# Side-chain replacements in a minibinder against 4-hydroxybenzoyl-CoA thioesterase

The target is 4-hydroxybenzoyl-CoA thioesterase.

Target sequence: MNDTPTLLTASADIEVPFHDVDAMNVCWHGHYLKYFEIGRAALLREFDYDYREMQASGYLWPVVEAHLKYVRPAVYGQKLEVRAQLLEHENRLKIGYEIFDRASATRLTKGYTIQVAVSAATQELQFVSPPVVFEKLERAWAR

Starting binder sequence: DDPNRVTDVVALSAILDGDWLTLTFEARAASGSVVKTVTFPVYPRNLRPGYEKTNRFFQPFDTVVAVRWTVEEIDGSRVLLRAEVVPDDEDDN

A model of the two together, with the target as the first chain:
């Protein structure tokens, strides 16, 4: 018996630029949120609901929580893979992330973000994700 | 002290249509007043009595209401649920 929900995943490649490196000669910890967002955009495109589609649907999707655990630092020029996975969608978007060194497959960072839908017209928080999210995910899962 | 803070949830209905279960919950404040009625689909694999899932709702003032619902009975397309608010501990595993 399998109660596991259908998973949707995507990944993106990143190379750490020099301007992301701090005085400790490693990627500054805050830039990992940018790297998460790159992976998130790839994931959102998998069900045709990235930022332009979100705006067109009449909803804002603020990030309301972010959790990160830094296992190993990244350095200038390091080639990374950001993997994003949709963990929850019915009442909020919970997206999990893992960042790997591409050469060694060593995990450097993991975390998640939580986004909630807010009606652009009324500014009201939505307890249920807009119907367009379910429609788009259903189509993606059918592929 | 938000009088509209959701502290309780009651399952109003659950209707099975093919592979999709459409849930309707009534979210209530501590006063018992109805704050909101919400309806959304889920895709339960191997739906049977005892099936259990937790849904998490964000509400104003940065709080989460975690609702665990359990299937009590299935009668054709009608599914009887029990729902309860539980502590939100996303790191329980």
């Amino acid at each position: 018996m399998n109660d596991t929900p259908t998973l949707l995943t995507a990944s993106a490649d990143i190379e750490v630029p020099f301007h992301d490196v701090d005085a400790m000669n490693v990627c500054w910890h805050g830039h990992y949120l940018k790297y998460f967002e790159i992976g998130r955009a790839a994931l959102l495109r998998e069900f045709d609901y990235d930022y332009r589609e979100m705006q067109a649907s009449g909803y804002l999707w603020p990030v309301v929580e972010a959790h990160l655990k830094y296992v190993r630092p990244a350095v200038y020029g390091q080639k990374l893979e950001v993997r994003a996975q949709l963990l929850e969608h019915e009442n909020r978007l919970k997206i999990g992330y893992e960042i790997f060194d591409r050469a060694s497959a060593t995990r450097l960072t993991k975390g998640y973000t939580i986004q909630v839908a807010v009606s652009a017209a009324t500014q009201e928080l939505q307890f249920v994700s807009p119907p367009v999210v379910f429609e788009k995910l259903e189509r993606a899962w059918a592929r | 002290d938000d009088p509209n803070r959701v502290t309780d949830v009651v399952a109003l209905s659950a209707i099975l249509d093919g592979d999709w279960l459409t849930l309707t919950f009534e979210a209530r404040a501590a006063s018992g007043s109805v704050v909101k009625t919400v309806t959304f689909p889920v895709y339960p694999r191997n739906l049977r009595p005892g099936y259990e899932k937790t849904n998490r709702f964000f509400q104003p003032f940065d709080t989460v209401v975690a609702v665990r619902w359990t299937v009590e009975e299935i009668d054709g397309s009608r599914v009887l649920l029990r729902a309860e608010v539980v502590p939100d501990d996303e790191d329980d595993n």

All structures and binding outcomes described here are computational predictions, not measurements.

## T39I and N46R

Predicted affinity for the T39I/N46R mutant falls far below that of the starting design, the first baseline. Binder Thr39, in strand 3, and Asn46, in a loop, originally only graze target Val128 and Asp3, respectively. The mutant cannot be placed reliably on the target, which such marginal contacts do not explain.

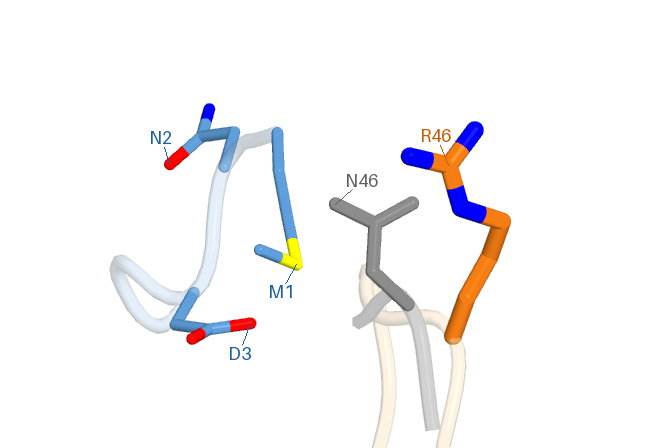
N46R is overlaid on the earlier pose near target Met1, Asn2 and Asp3, with the old side chain gray, the new one orange and target residues blue. The close-ups each come from a single predicted structure, whose polar contacts are dashed; only those that persist from model to model count as bonds in the text.

## Y51D, K53Q and V64P

The Y51D/K53Q/V64P mutant is predicted to bind far worse, with no dependable pose. In strand 4, binder Tyr51 originally rests against target Asp3, and binder Lys53 forms a salt bridge with target Glu90. A more negative binder probably suits these acids poorly, while proline may distort strand 5. These effects cannot be separated.

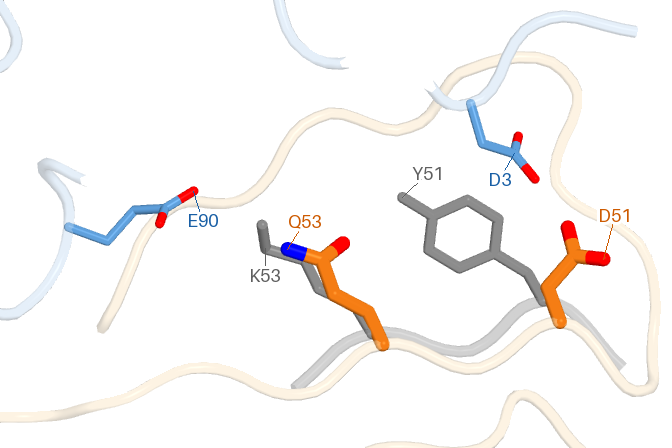
K53Q and Y51D are overlaid on the earlier pose beside target Asp3 and Glu90.

## A27L

Following A27L, the binder is expected to bind more tightly. Its Ala27, in strand 2, makes no lasting target contact, whereas leucine reaches target Phe127. The longer hydrophobic side chain probably buries more of that aromatic ring. This mutant becomes the baseline.

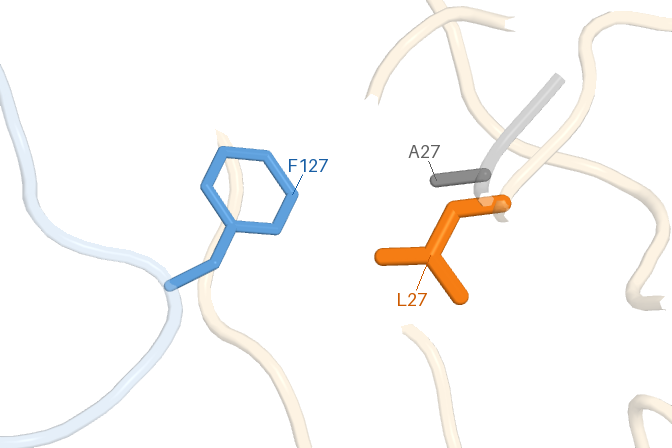
A27L is shown with target Phe127.

## N55H and N93D

Mutant N55H/N93D is predicted to be strongly affinity-lowering. In the baseline, binder Asn55 in strand 4 hydrogen-bonds to target Asn91, and the binder's terminal Asn93 brushes target Lys69 and Lys110. The mutant has no convincing placement. Histidine may fit the hydrogen-bonding site poorly, although neither replacement is tested alone.

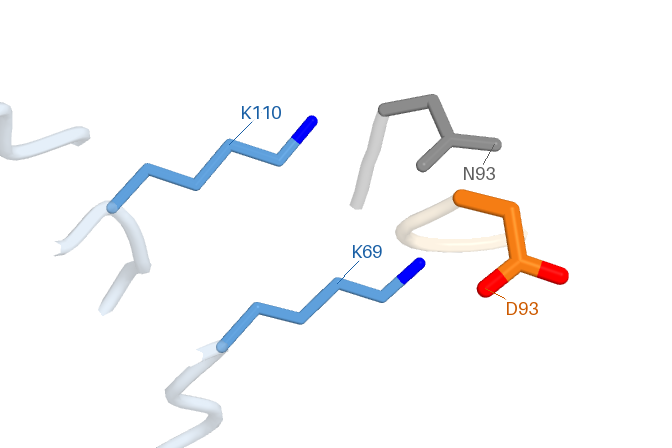
N93D is shown with target Lys69 and Lys110.

## D19R and P60S

Predicted affinity for the D19R/P60S mutant rises greatly. The binder's loop residue 19 gains only a faint contact with target Met1, and Ser60 in strand 4 skims target Leu125, as proline does. Elsewhere, binder Tyr43 gains contact with target Trp141, and binder Phe58 with target Arg92 and Ile114, while binder Arg56 loses its salt bridge to target Glu88. Removing proline may let the strand settle, or the charge reversal may suit nearby target acids. Both replacements join the baseline.

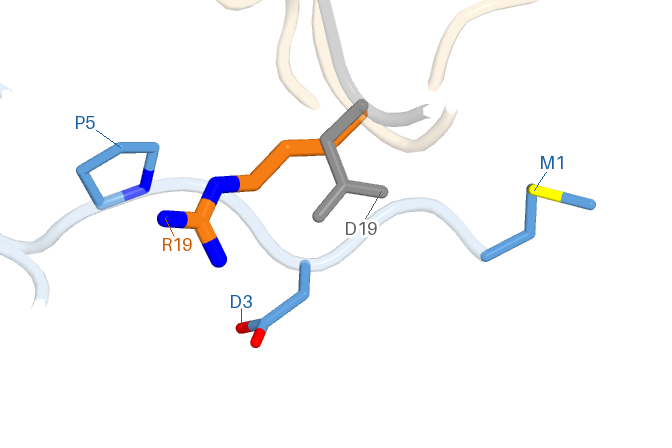
D19R is shown with target Met1, Asp3 and Pro5.

## R19Q, V38I and Y43I

The R19Q/V38I/Y43I mutant is modelled as binding about as well as the baseline, which is retained. Binder Ile38 keeps valine's contacts with target Phe127 and Val128, and binder Ile43 keeps tyrosine's with target Pro5 and Trp141, suggesting that both sites accept another hydrophobic shape. Binder residues 19 and 61 lose touch with target Met1 and Val116, respectively.

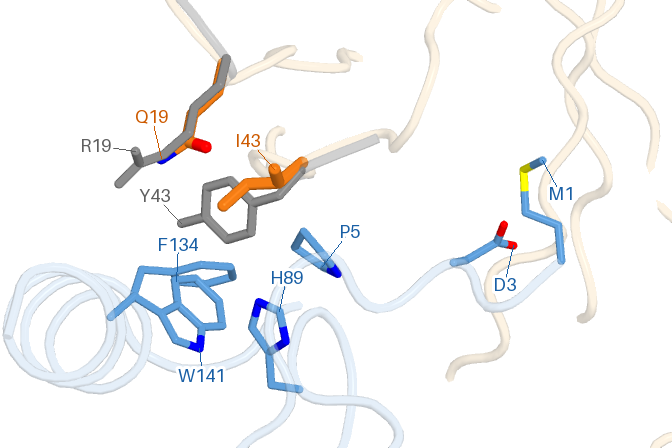
Y43I and R19Q are shown with target residues including Met1, Pro5 and Trp141.

## L47R

Following L47R, the binder is expected to bind far less tightly. Neither side chain at this loop position steadily touches the target, yet binder Trp20, Val42 and Gln59 lose their respective contacts with target Glu138, Glu90 and Phe127. Leucine may therefore support the binder's own shape in a way that charged arginine cannot.

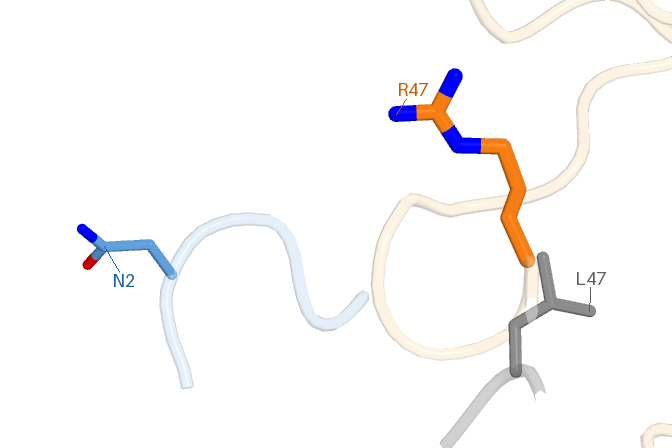
L47R is shown with target Asn2.

## W20R, R56H and F61L

Mutant W20R/R56H/F61L is predicted to preserve affinity and is not carried forward. In strand 2, binder Arg20 trades tryptophan's packing against target Glu138 and Trp141 for a salt bridge to that glutamate. Binder His56 hydrogen-bonds to target Arg92, removing a close pairing of positive charges, and makes a backbone hydrogen bond with target Asn91. Binder Leu61, smaller than phenylalanine, retains target Val64 and Leu125 but loses Val116 and Val118. Gains and losses may cancel.

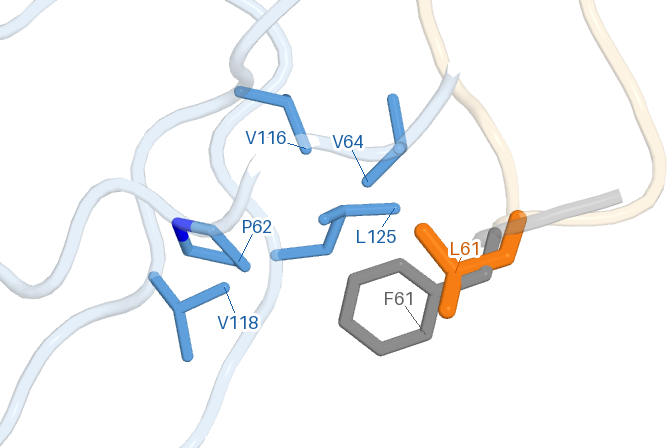
F61L is shown with target Pro62, Val64, Val116, Val118 and Leu125.

## Y43R and R45A

Predicted affinity for the Y43R/R45A mutant stays about the same, and the baseline stands. Binder Arg43 still lies against target Trp141 but leaves Pro5. Binder Ala45 exchanges packing against target Thr4 for a backbone hydrogen bond with Asp3. These two loop positions appear fairly tolerant.

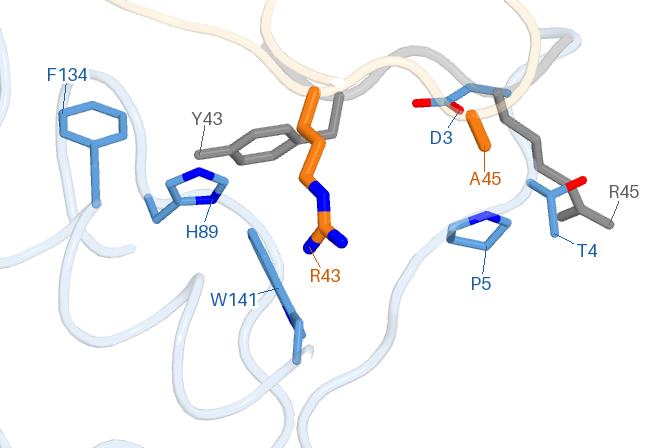
Y43R and R45A are shown with target residues including Asp3, Thr4, Pro5 and Trp141.

## L27A and F61L

The L27A/F61L mutant is predicted to bind worse. Binder residue 27 no longer reaches target Phe127, and the binder's loop residue 61 keeps target Leu125 but loses Val64, Val116 and Val118. The earlier benefit of A27L alone suggests that its reversal contributes, while the share of F61L is uncertain.

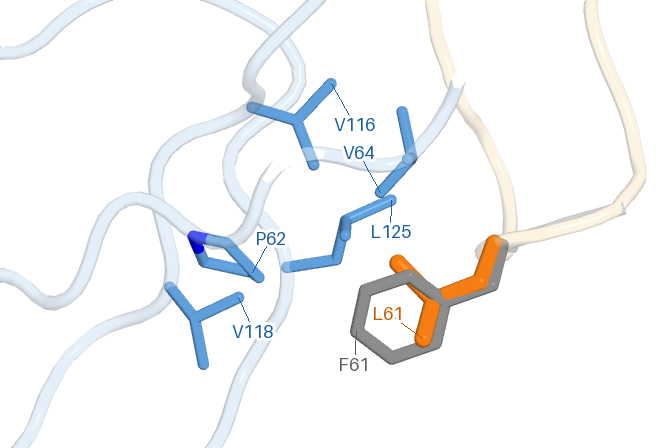
F61L is shown beside target Pro62, Val64, Val116, Val118 and Leu125.

## V42S

Following V42S, the binder is expected to bind about as tightly as the baseline, which is kept. In strand 3, serine replaces valine's packing against target Glu90 with a hydrogen bond, while binder Phe61 loses target Val116. A hydroxyl suits a carboxylate, but the cost of removing water from both may offset the benefit.

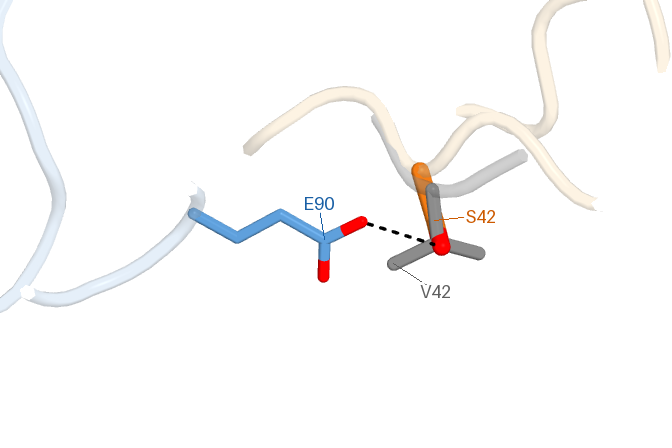
V42S is shown with target Glu90.

## R19N, Y43R and R56H

Mutant R19N/Y43R/R56H is computed to be affinity-preserving, leaving the baseline unchanged. Binder Asn19 loses the glancing contact with target Met1, and binder Arg43 keeps target Trp141 but not Pro5. Binder His56 again hydrogen-bonds to target Arg92, so any relief of charge repulsion seems small or offset.

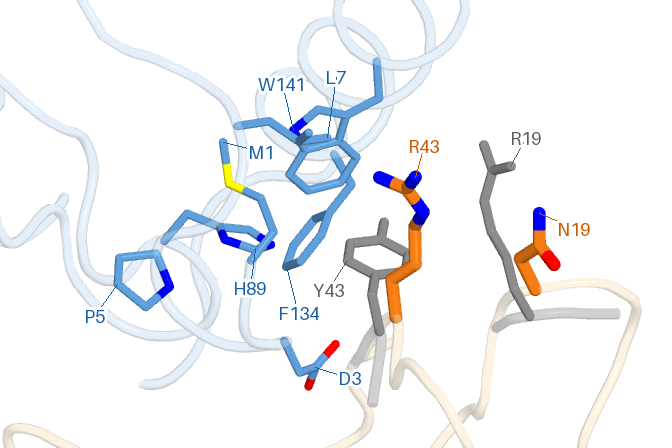
Y43R and R19N are shown with target residues including Met1, Pro5 and Trp141.

## R56H, F58Y and E90D

Predicted affinity for the R56H/F58Y/E90D mutant is essentially unchanged, and it is not adopted. In strand 4, binder Tyr58 retains phenylalanine's packing and adds a hydrogen bond to target Glu65, while binder His56 bonds to target Arg92. Shortening the binder's own Glu90 removes salt bridges to target Arg92 and Lys94, but also its proximity to target Glu65 and Glu88. Lost attraction and relieved repulsion may roughly balance.

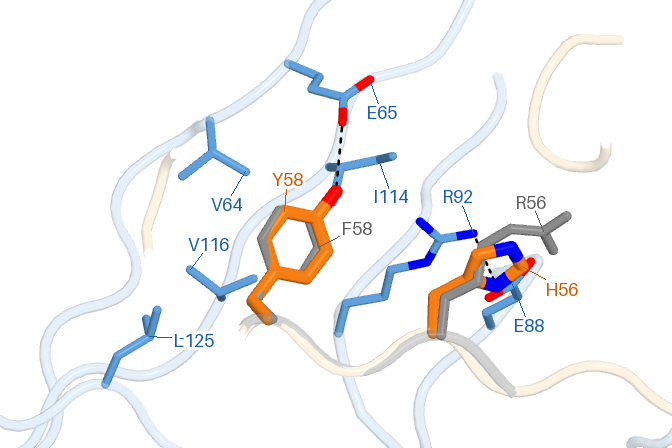
F58Y and R56H are shown with target residues including Val64, Glu65, Arg92 and Val116.

## V42S, N46G and F58R

The V42S/N46G/F58R mutant is predicted to bind better and becomes the baseline. Binder Arg58 stays against target Val64 and Val116 and forms a salt bridge with Glu65, although it gives up target Ile114 and Leu125 and sits near the like-charged Arg92. Its long nonpolar stem and charged tip plausibly suit a hydrophobic patch bordered by an acid.

Binder Ser42 hydrogen-bonds to target Glu90, binder Gly46 drops a faint contact with target Asn2, and binder Tyr43 and Arg56 gain backbone hydrogen bonds with target Glu90 and Asn91, respectively. V42S alone is neutral, so the gain probably involves the other replacements or the combination.

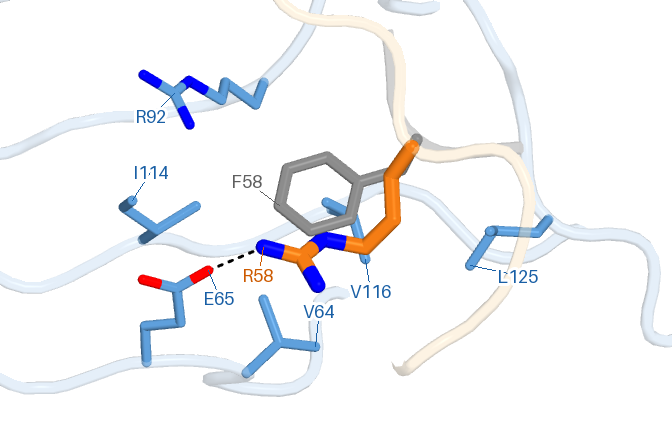
F58R is shown with target Val64, Glu65, Arg92, Ile114, Val116 and Leu125.

## V38Y, R45L and E90Y

Following V38Y, R45L and E90Y, the binder is expected to bind far less tightly. Its Tyr38 still meets target Phe127 and Val128, its residue 45 shifts from target Thr4 to Pro5, and its residue 90 loses its salt bridges. Binder Tyr43 also parts from target His89, Phe134 and Trp141. The mutant containing E90D tolerates losing the same bridges, so rearrangement around the new side chains may matter more.

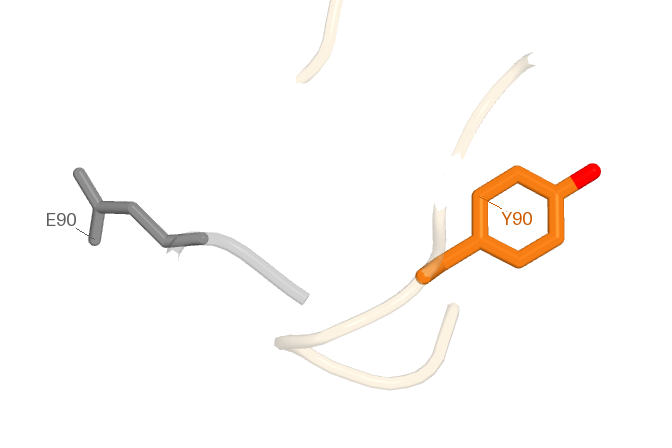
E90Y is shown with the old binder overlaid on the new pose and no target residue close enough to draw.

## F40Y, N55I and Q59V

Mutant F40Y/N55I/Q59V is predicted to be affinity-lowering. Binder Tyr40 in strand 3 adds contact with target Phe134, and binder Val59 stays against target Phe127. Binder Ile55, however, cannot make asparagine's hydrogen bonds to target Glu90 and Asn91, and binder Tyr43 loses contacts with target His89, Glu90 and Phe134. Both mutants that replace Asn55 fare poorly, suggesting that its amide matters, though neither isolates it.

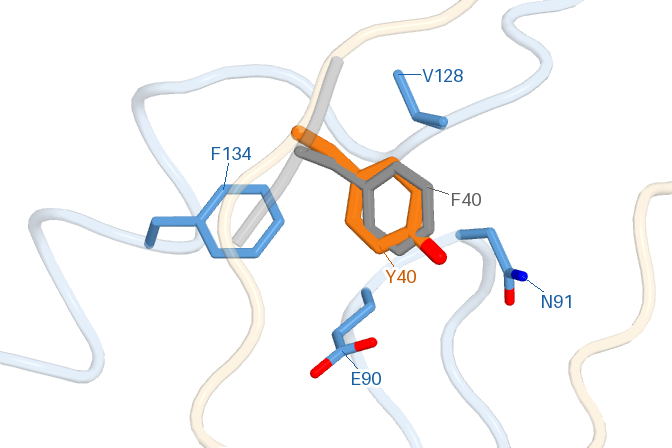
F40Y is shown with target Glu90, Asn91, Val128 and Phe134.

## D19R, A27L, V42S, N46G, F58R and P60S together

The best-ranked design carries these replacements and is predicted to bind far better than the start. In this complex, binder Arg19 also forms a salt bridge with target Glu138 and a hydrogen bond to the backbone of target Asn2.

Final binder sequence: DDPNRVTDVVALSAILDGRWLTLTFELRAASGSVVKTVTFPSYPRGLRPGYEKTNRFRQSFDTVVAVRWTVEEIDGSRVLLRAEVVPDDEDDN

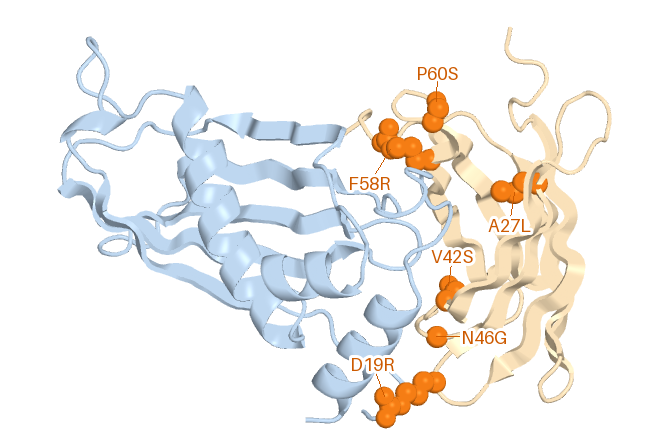
The final complex is shown with the target pale blue, the binder pale orange and side chains that differ from the start as orange spheres.

The predictions favor hydrophobic cover over target Phe127 and Val128, supplied by binder Leu27, Val38, Phe40 and Phe57, with leucine at 27 the best-supported single choice. Around target Glu90 and Asn91, they favor keeping polar partners such as binder Lys53 and Asn55. At the patch around target Val64, they favor a hydrophobic residue at binder position 61 and a long or aromatic one at 58, where arginine also reaches target Glu65.

Binder positions 42, 43 and 56 accept some variety. The predictions disfavor arginine at 47 and alanine at 27. With less certainty, because these replacements come in groups, they also disfavor replacing binder Asn55, placing tyrosine at 38 or proline at 64, and making positions 51 and 53 more negative.